# Designing an antibody Fv against urease subunit gamma

The target, urease subunit gamma from Sinorhizobium fredii: MNLTPREKDKLLISMAAMVARRRLERGVKLNHPEAIALITDFVVEGARDGRSVAELMEAGAHVLTRDQVMEGIAEMIHDIQIEATFPDGTKLVTVHEPIR

The starting antibody Fv: VH: QVQLVQSGAEVKKPGASVKVSCKASGYTFTDYDMNWMRQAPGQGLEWMGWITHHNGLRKYADKFQGRVTFTLDTSISTAYMELSRLRSDDTAVYYCARRDKGTAAFDYWGQGTLVTVSS VL: DVVMTQSPLSLPVTLGQPASISCRSSQSLSVLFQPTRLHWYLQKPGQSPQLLIYKVSNRFSGVPDRFSGSGSGTDFTLKISRVEAEDVGVYYCMQNIFSPVTFGQGTKLEIK

Computed backbone of the complex, before any changes:
Amino acid sequence: MNLTPREKDKLLISMAAMVARRRLERGVKLNHPEAIALITDFVVEGARDGRSVAELMEAGAHVLTRDQVMEGIAEMIHDIQIEATFPDGTKLVTVHEPIR
Amino acid sequence: QVQLVQSGAEVKKPGASVKVSCKASGYTFTDYDMNWMRQAPGQGLEWMGWITHHNGLRKYADKFQGRVTFTLDTSISTAYMELSRLRSDDTAVYYCARRDKGTAAFDYWGQGTLVTVSS
Amino acid sequence: DVVMTQSPLSLPVTLGQPASISCRSSQSLSVLFQPTRLHWYLQKPGQSPQLLIYKVSNRFSGVPDRFSGSGSGTDFTLKISRVEAEDVGVYYCMQNIFSPVTFGQGTKLEIK
């Protein structure tokens, strides 16, 4: 399978998010990379679905709650910046204070 | 051309408050985060926190929590930092800086505002 | 808090010679799916800091190509291929991927 580096990154994001989701379903609190992966995948998939940058900036902050992550993780993350492909081009989505 | 212009130097007594302004021009003020730093004489840079227009969010470094307040007045493209219960070790130059989305760095800084706290 | 440690803290350099500044973080700045947010600033005497290098190795607009950045994980380097008089000042590394945002202690570059 010959994938571009960008296509490989999208697969890695998707796989990491699947792992994170399975851990949540078992009641496991997420660590920093798991939280990043889940929120990133949400934004990437939303962009492909044609949701707007503004919509994803807001919705991305409701993917995880404070009690779904390990102590300190919510405070550690300022924002997450995601370069995502929309139907009309690649754009930067910034999710401020993503875990509240 | 992006420009951040801060209010002038202040001399305060211990226990007082100071409010520093940072007027922005040359860009869409509400699209960027504003960060605040300080630098004590002869010392390095210290981050105090940030404020954004989006969702009214603001965050303060733990050291300043309870003593600092950030506000925005979007009608005049101006950010404010107010530090209360001043002590002598708050003597520093205070900087505003915007965070650029693309670089993720603080790409433009204000000229700095010297706040001197002395009895 | 992520501690950023610079070396050296004082760097006397002869005009026209290369200079190198090290910055080390107390934990890896490599975060899955995020660019490494390690930035370099120069504060010239009596001035505000100015951005030199963002995201490890990207020169900011107007920064001469004698400045270059490199590194990954916990170890980062700023290099000046030939130091000029205008390069005098204090250099800071900064990370802003983890909260709180933290700066190195600064490296004072002087012409000897």
């Amino acid at each position: 399978m010959n994938l571009t580096p960008r296509e490989k990154d999208k697969l890695l994001i998707s796989m990491a998010a699947m792992v994170a989701r399975r851990r949540l379903e078992r009641g496991v609190k997420l660590n920093h990379p798991e939280a990043i992966a889940l929120i990133t995948d949400f934004v990437v998939e939303g962009a492909r679905d044609g949701r707007s940058v503004a919509e994803l900036m807001e919705a991305g902050a409701h993917v995880l709650t404070r009690d779904q992550v390990m102590e300190g993780i919510a405070e550690m993350i300022h924002d997450i910046q995601i370069e995502a492909t929309f139907p009309d081009g690649t754009k930067l989505v910034t999710v401020h204070e993503p875990i509240r | 051309q992006v420009q951040l212009v801060q209010s002038g130097a202040e001399v305060k007594k211990p226990g007082a408050s100071v409010k520093v302004s940072c007027k922005a021009s040359g860009y869409t003020f509400t699209d960027y985060d504003m960060n605040w730093m300080r630098q004590a004489p002869g010392q390095g840079l210290e981050w105090m926190g940030w404020i954004t227009h989006h969702n009214g969010l603001r965050k303060y470094a733990d050291k300043f929590q309870g003593r600092v307040t950030f506000t925005l007045d979007t009608s005049i493209s101006t950010a404010y930092m107010e530090l209360s219960r001043l002590r002598s070790d708050d003597t520093a130059v205070y900087y505003c800086a915007r965070r650029d989305k693309g670089t993720a760095a603080f790409d433009y800084w204000g000229q700095g505002t010297l706040v001197t706290v002395s009895s | 808090d992520v501690v950023m440690t610079q070396s050296p803290l004082s760097l006397p350099v002869t005009l026209g010679q290369p200079a190198s500044i090290s910055c080390r973080s107390s934990q890896s700045l490599s975060v899955l799916f995020q660019p490494t947010r390690l930035h370099w600033y120069l504060q010239k005497p009596g001035q505000s800091p100015q951005l030199l290098i963002y995201k490890v190795s990207n020169r900011f607009s107007g920064v001469p190509d004698r400045f270059s950045g490199s590194g990954s994980g916990t170890d980062f380097t700023l290099k000046i291929s030939r130091v000029e008089a205008e390069d005098v000042g204090v250099y800071y590394c900064m990370q802003n991927i983890f909260s709180p945002v933290t700066f190195g202690q600064g490296t004072k570059l002087e012409i000897k």

The site spans target helices carrying Ile13, His32 and Met76, a loop at His78, and a strand from Asp79 to Gln81. The binder's CDR-L1 lies against the helices, and both antibody chains meet around target His78 and Asp79. Numbering is sequential along each chain. All structures and binding effects here are computed, not measured in a laboratory.

## Mutant 1

Against the starting design, heavy-chain K101Q + light-chain S99Y is predicted to give a poorer binder. Originally, heavy-chain Lys101 and light-chain Ser99 hydrogen-bond through their backbones to target Gln81 and Met76, respectively. The mutant cannot be placed reliably, so the cause stays open.

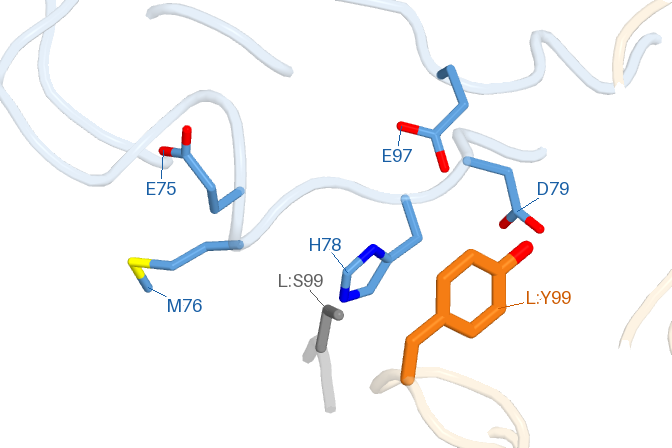
Light-chain S99Y near target Met76 and His78, with the old side chain gray, the new one orange and target residues blue. The close-ups each come from a single predicted structure, whose polar contacts are dashed; some don't hold up in repeat predictions, and the text doesn't count them.

## Mutant 2

With heavy-chain A104S + light-chain P35G, the binder is expected to bind more avidly. Heavy-chain Ala104 only grazes target Gln81, whereas serine, with its added hydroxyl, hydrogen-bonds to it. Light-chain position 35 makes no lasting contact either way, though glycine may loosen CDR-L1. Either could help, and both carry forward.

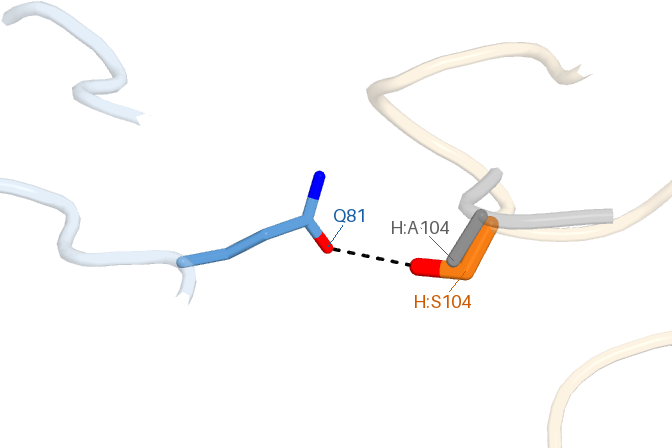
Heavy-chain A104S beside target Gln81.

## Mutant 3

Here is the call for heavy-chain D33E + light-chain I97Q + light-chain S99Y: predicted binding is up. Heavy-chain Asp33 contacts target His96 but sits near the like-charged Asp79. The longer glutamate hydrogen-bonds to target His78, perhaps easing repulsion.

Light-chain Tyr99 keeps the backbone bond to target Met76 and packs against both Met76 and His78, while light-chain position 97 remains peripheral. Heavy-chain Ser104 loses its bond to target Gln81. All three substitutions carry forward, their shares unresolved.

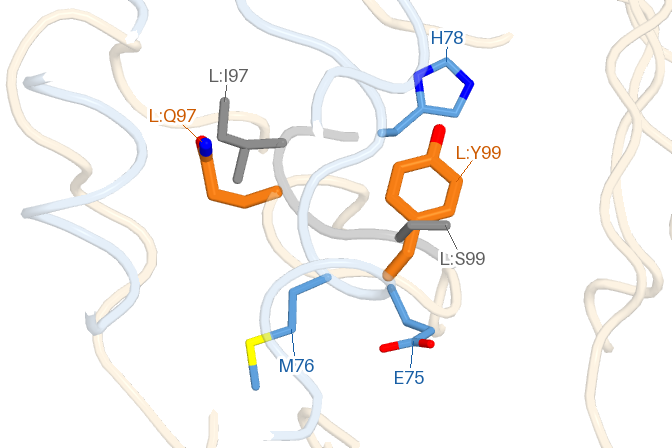
Light-chain S99Y and I97Q near target Glu75, Met76 and His78.

## Mutant 4

Here's the takeaway for light-chain F98G: modelled binding deteriorates sharply. The phenylalanine rests against target His32 and Met76, and with glycine no dependable pose emerges. Lost aromatic packing and a floppier loop are plausible causes.

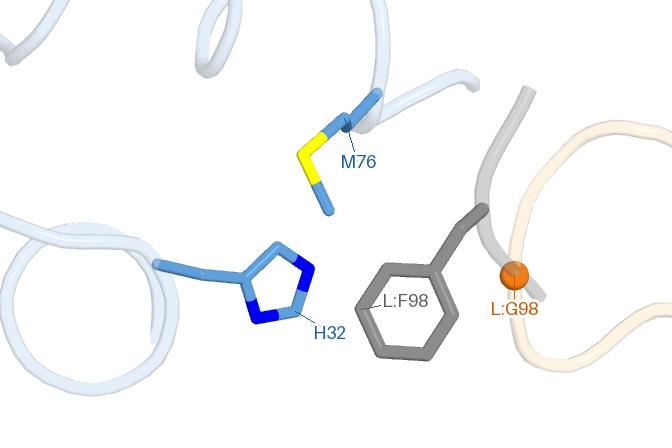
Light-chain F98G beside target His32 and Met76.

## Mutant 5

I'd call heavy-chain R99Y + heavy-chain K101H + light-chain F33L about neutral for predicted binding. Heavy-chain Tyr99 replaces a salt bridge to target Asp79 with a hydrogen bond. Heavy-chain His101 keeps the backbone bond to target Gln81 and adds packing against Thr94. Light-chain Leu33, still hydrophobic, covers target Asp9 and Ile13 as phenylalanine does. None is kept.

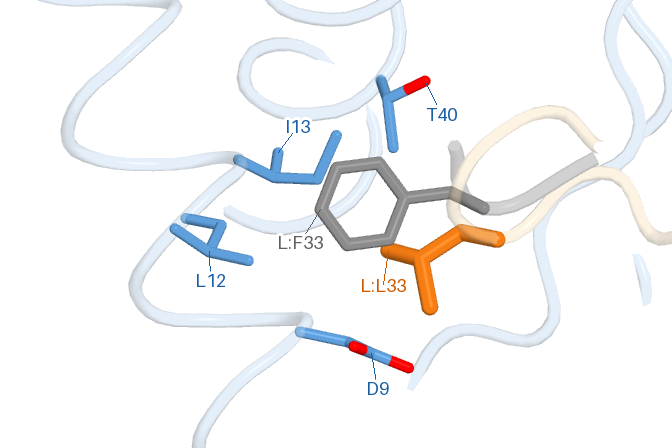
Light-chain F33L among target Asp9, Leu12, Ile13 and Thr40.

## Mutant 6

Against the best design so far, heavy-chain K101H + light-chain Q34L is predicted to give a much poorer binder. Light-chain Gln34 packs against target Ile80 and hydrogen-bonds to the Gln81 backbone, a bond leucine's side chain cannot make. The new pose is uncertain, but mutant 5 tolerates K101H, making Q34L the likelier cause.

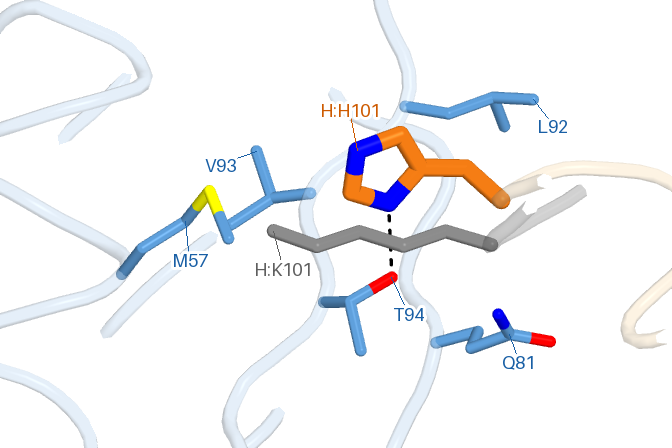
Heavy-chain K101H near target Gln81 and Thr94, with the old binder laid onto the new pose.

## Mutant 7

With heavy-chain K59H + light-chain R37Q, the binder is expected to bind far less avidly. Heavy-chain Lys59 pairs with target Glu97, despite the positive Arg66 nearby, and light-chain Arg37 pairs with target Asp79. Largely neutral replacements probably forfeit these salt bridges, though no trustworthy pose confirms it.

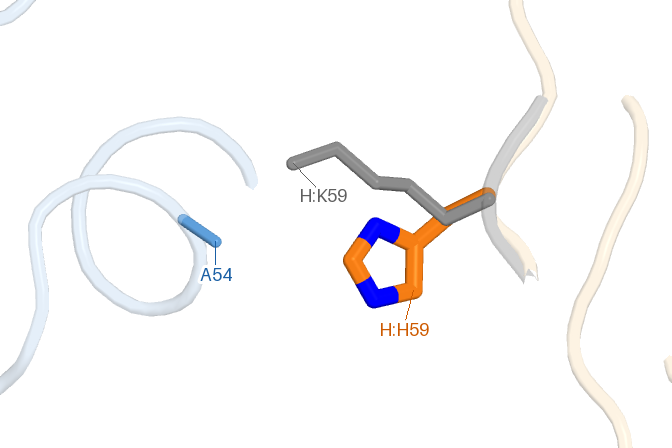
Heavy-chain K59H and target Ala54, with the old binder laid onto the new pose.

## Mutant 8

Here is the call for heavy-chain H54L + heavy-chain K59Q + light-chain R37N: computed binding is far down. Both salt bridges give way to glancing contacts, and heavy-chain Leu54 merely brushes target His96 and Arg100. Light-chain Gln34 also loses its bond to target Gln81. Neutral amides seem poor substitutes for charge here.

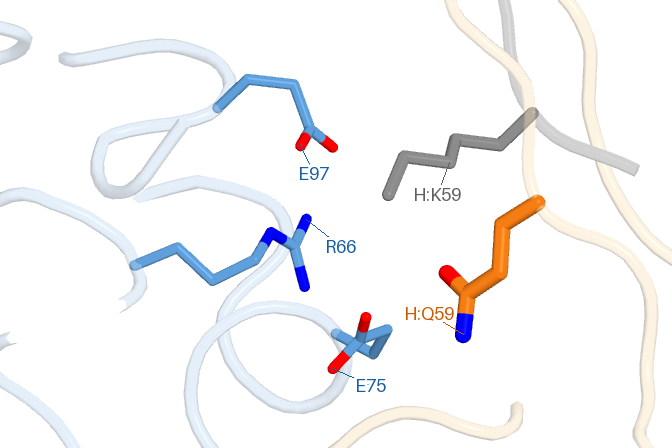
Heavy-chain K59Q near target Arg66, Glu75 and Glu97.

## Mutant 9

Here's the takeaway for heavy-chain H54A + heavy-chain K101T: predicted binding holds roughly steady. Heavy-chain position 54 has no stable contact before or after. Heavy-chain Thr101 adds packing against target Thr94 and retains the bond to Gln81, presumably because that bond uses the binder's backbone. Neither is kept.

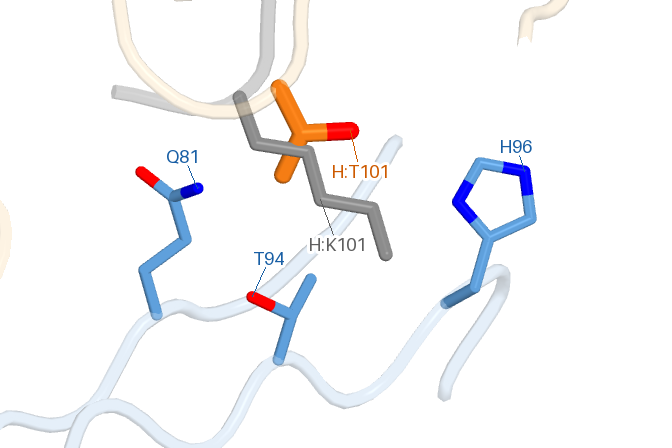
Heavy-chain K101T near target Gln81, Thr94 and His96.

## Mutant 10

I'd call heavy-chain S104N + light-chain R37N a big loser for predicted binding. Heavy-chain Ser104 only skims target Gln81, whereas light-chain Arg37 supplies a salt bridge to Asp79. Suspicion again falls on losing arginine, although the mutant's pose is unresolved.

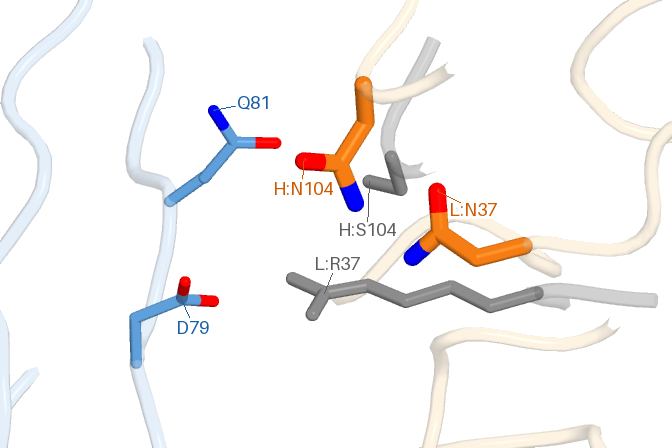
Heavy-chain S104N and light-chain R37N near target Asp79 and Gln81.

## Mutant 11

Against the best design so far, heavy-chain E33S + light-chain Q97I + light-chain Y99N is predicted to give a poorer binder. The short heavy-chain Ser33 loses target His78, as do heavy-chain Trp50 and Arg99, and light-chain Ile97 stays marginal. Light-chain Asn99 adds hydrogen bonds to target Glu75, Ile77, His78 and Glu97, but these apparently cannot repay the lost packing.

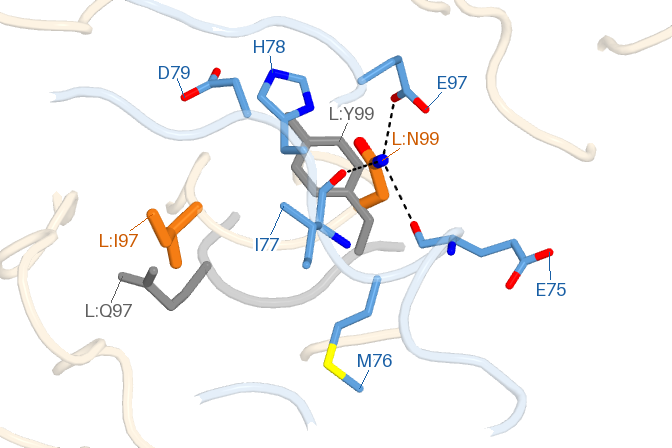
Light-chain Y99N and Q97I near target Glu75 through Asp79 and Glu97.

## Mutant 12

With light-chain F33L + light-chain R37N, the binder is expected to bind much less avidly. Light-chain Leu33 touches more of the target, yet light-chain Asn37 loses target Asp79 and light-chain Gln34 loses its bond to Gln81. Since mutant 5 tolerates F33L, the missing arginine is the likelier explanation.

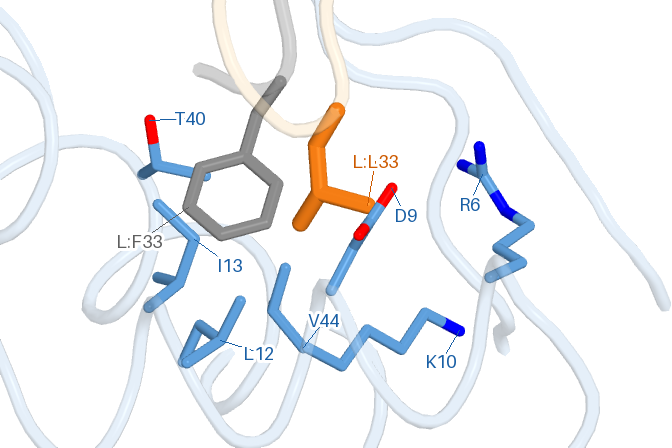
Light-chain F33L among target Arg6, Asp9, Lys10, Ile13 and Thr40.

## Mutant 13

Here is the call for heavy-chain R99L: predicted binding is up. Arginine packs against target His78 and forms a salt bridge with Asp79, while leucine hardly reaches His78, so contacts do not explain the gain. Perhaps burying this charge costs more than it returns when light-chain Arg37 already pairs with target Asp79. R99L carries forward.

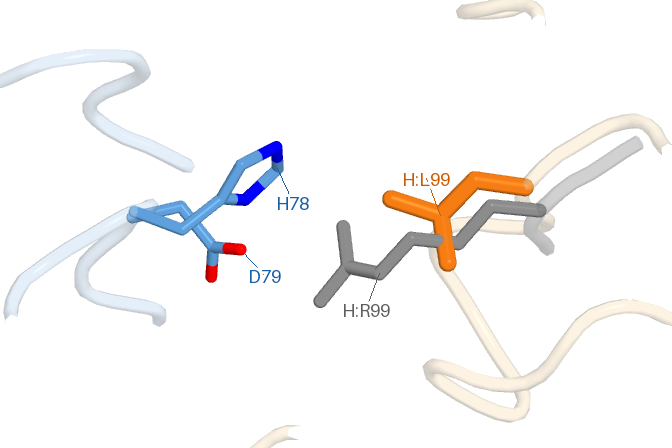
Heavy-chain R99L beside target His78 and Asp79.

## Mutant 14

Here's the takeaway for heavy-chain T52I + light-chain S30D + light-chain Y99S: modelled binding deteriorates. Heavy-chain Ile52 gains packing against target His96 as heavy-chain Trp50 loses it, and light-chain position 30 stays disengaged. Light-chain Ser99 keeps the backbone bond but gives up packing against target Met76 and His78, a plausible cost.

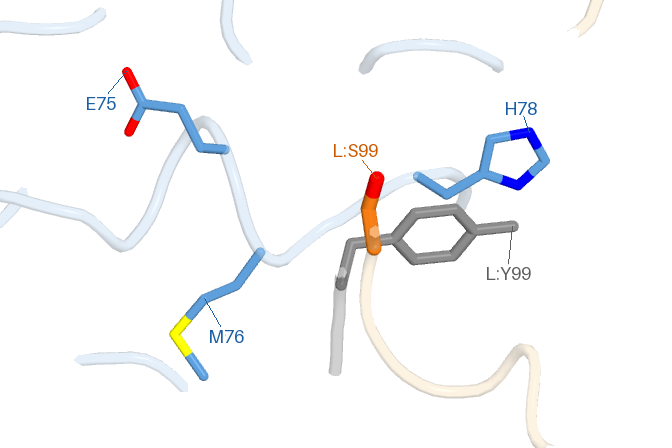
Light-chain Y99S near target Glu75, Met76 and His78.

## Mutant 15

I'd call heavy-chain H54Y + light-chain Y99S roughly neutral for predicted binding. Unlike the histidine it replaces, heavy-chain Tyr54 packs against target Met57 and His96 and hydrogen-bonds to Glu58. Light-chain Ser99 loses target His78, so gain and loss may cancel. Neither is kept.

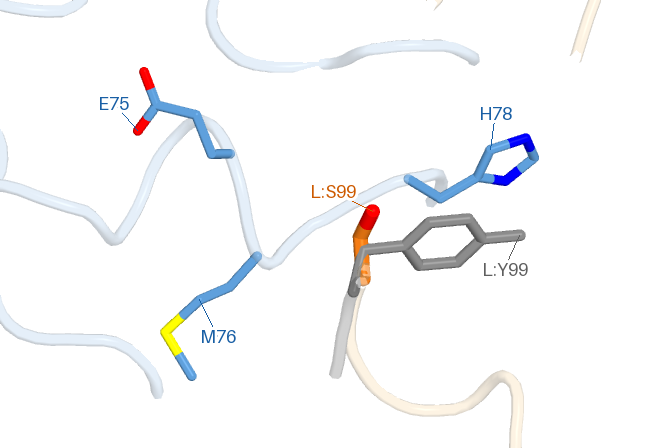
Light-chain Y99S beside target Met76 and His78.

## Mutant 16

Against the best design so far, light-chain Y99S alone is predicted to give a poorer binder. Contact with target Met76 survives, but packing against His78 disappears, suggesting that the tyrosine ring matters. Heavy-chain Glu33 and Trp50 also lose target His96. By comparison, heavy-chain H54Y appears to compensate in mutant 15.

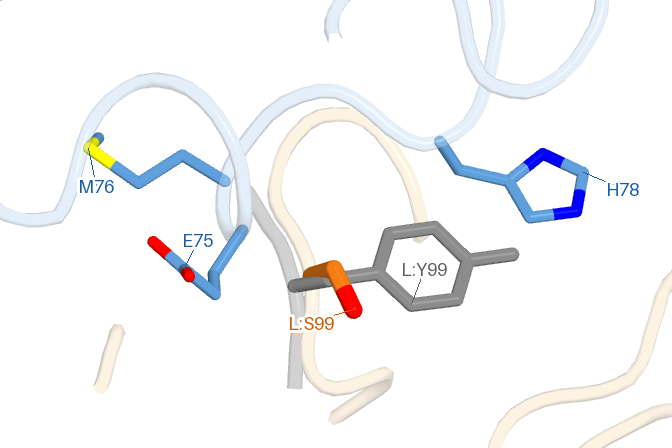
Target Glu75, Met76 and His78 around light-chain Y99S.

## Mutant 17

With heavy-chain T52I + heavy-chain T103S + light-chain Y99S, the binder is expected to bind less avidly. Heavy-chain Ile52 again meets target His96, while heavy-chain position 103 has no lasting contact. Neither seems to offset light-chain Ser99 losing target His78.

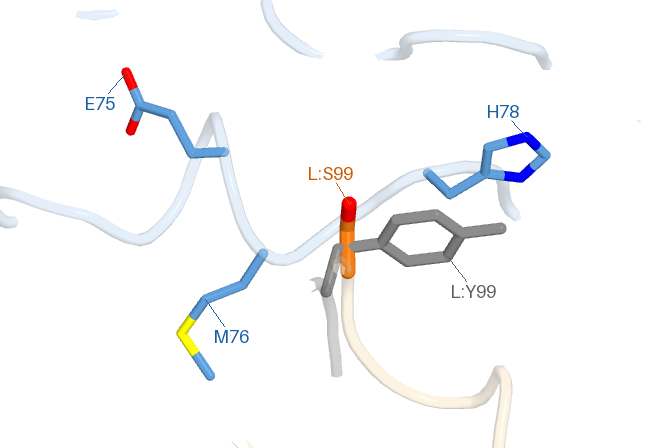
Light-chain Y99S with target Glu75, Met76 and His78.

## Mutant 18

Here is the call for light-chain V31L + light-chain F33L + light-chain Y99S: computed binding is far down. Light-chain Leu31 keeps target His32 but loses Ile36, light-chain Leu33 retains phenylalanine's partners, and light-chain Ser99 loses target His78. The drop exceeds that for Y99S alone, suggesting that one or both leucines fit the helices less well.

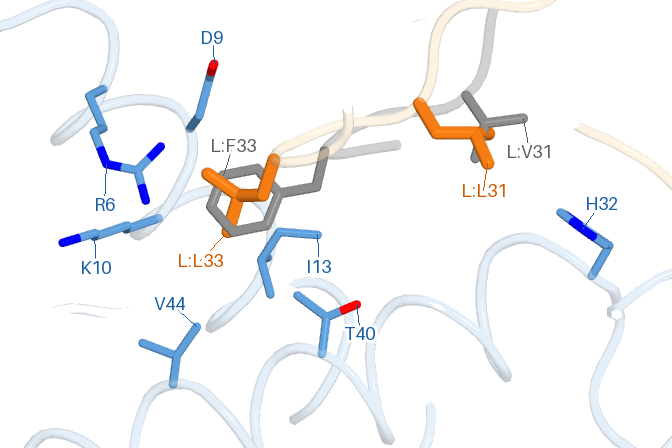
Light-chain F33L and V31L near target Asp9, Ile13, His32 and Thr40.

## Mutant 19

Here's the takeaway for light-chain L32A: predicted binding deteriorates severely. Leucine nestles against target Asp9, Leu12 and Ile13. Alanine is probably too short to cover this largely hydrophobic patch, and the mutant finds no convincing placement.

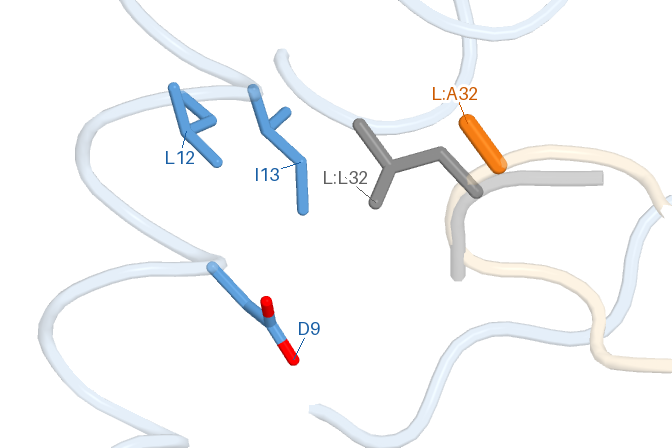
Light-chain L32A beside target Asp9, Leu12 and Ile13.

## What this target wants

The best design overall is mutant 13: VH: QVQLVQSGAEVKKPGASVKVSCKASGYTFTDYEMNWMRQAPGQGLEWMGWITHHNGLRKYADKFQGRVTFTLDTSISTAYMELSRLRSDDTAVYYCARLDKGTSAFDYWGQGTLVTVSS VL: DVVMTQSPLSLPVTLGQPASISCRSSQSLSVLFQGTRLHWYLQKPGQSPQLLIYKVSNRFSGVPDRFSGSGSGTDFTLKISRVEAEDVGVYYCMQNQFYPVTFGQGTKLEIK

It carries heavy-chain D33E + R99L + A104S and light-chain P35G + I97Q + S99Y. It is predicted to bind far better than the start, with moderate confidence in its modelled interface.

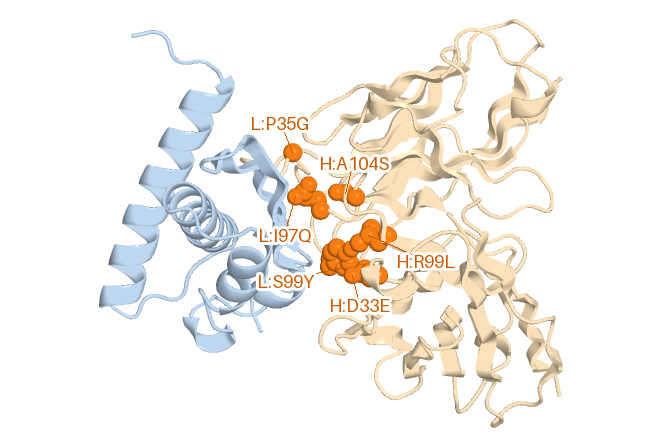
The final complex, with the target pale blue, the binder pale orange and side chains that differ from the start as orange spheres.

Against the target's helices, the predictions favor well-fitted hydrophobic side chains: light-chain Leu32 at target Leu12 and Ile13, light-chain Phe98 at target His32, and light-chain Tyr99 across target Met76 and the neighboring loop's His78. Single substitutions support each. Light-chain Val31 and Phe33 extend this surface, on less direct evidence.

Among polar contacts, they favor positive light-chain Arg37 at target Asp79, the amide of light-chain Gln34 at the target's Gln81 backbone, heavy-chain Glu33 at target His78 and His96, and heavy-chain Lys59 at target Glu97. These preferences are inferred from combined substitutions. Heavy-chain position 99 does better with leucine than arginine, while heavy-chain positions 54 and 101 appear more permissive.

The predictions argue against shrinking the light-chain hydrophobic anchors, neutralizing light-chain Arg37, or trading packing around target His78 for extra hydrogen bonds.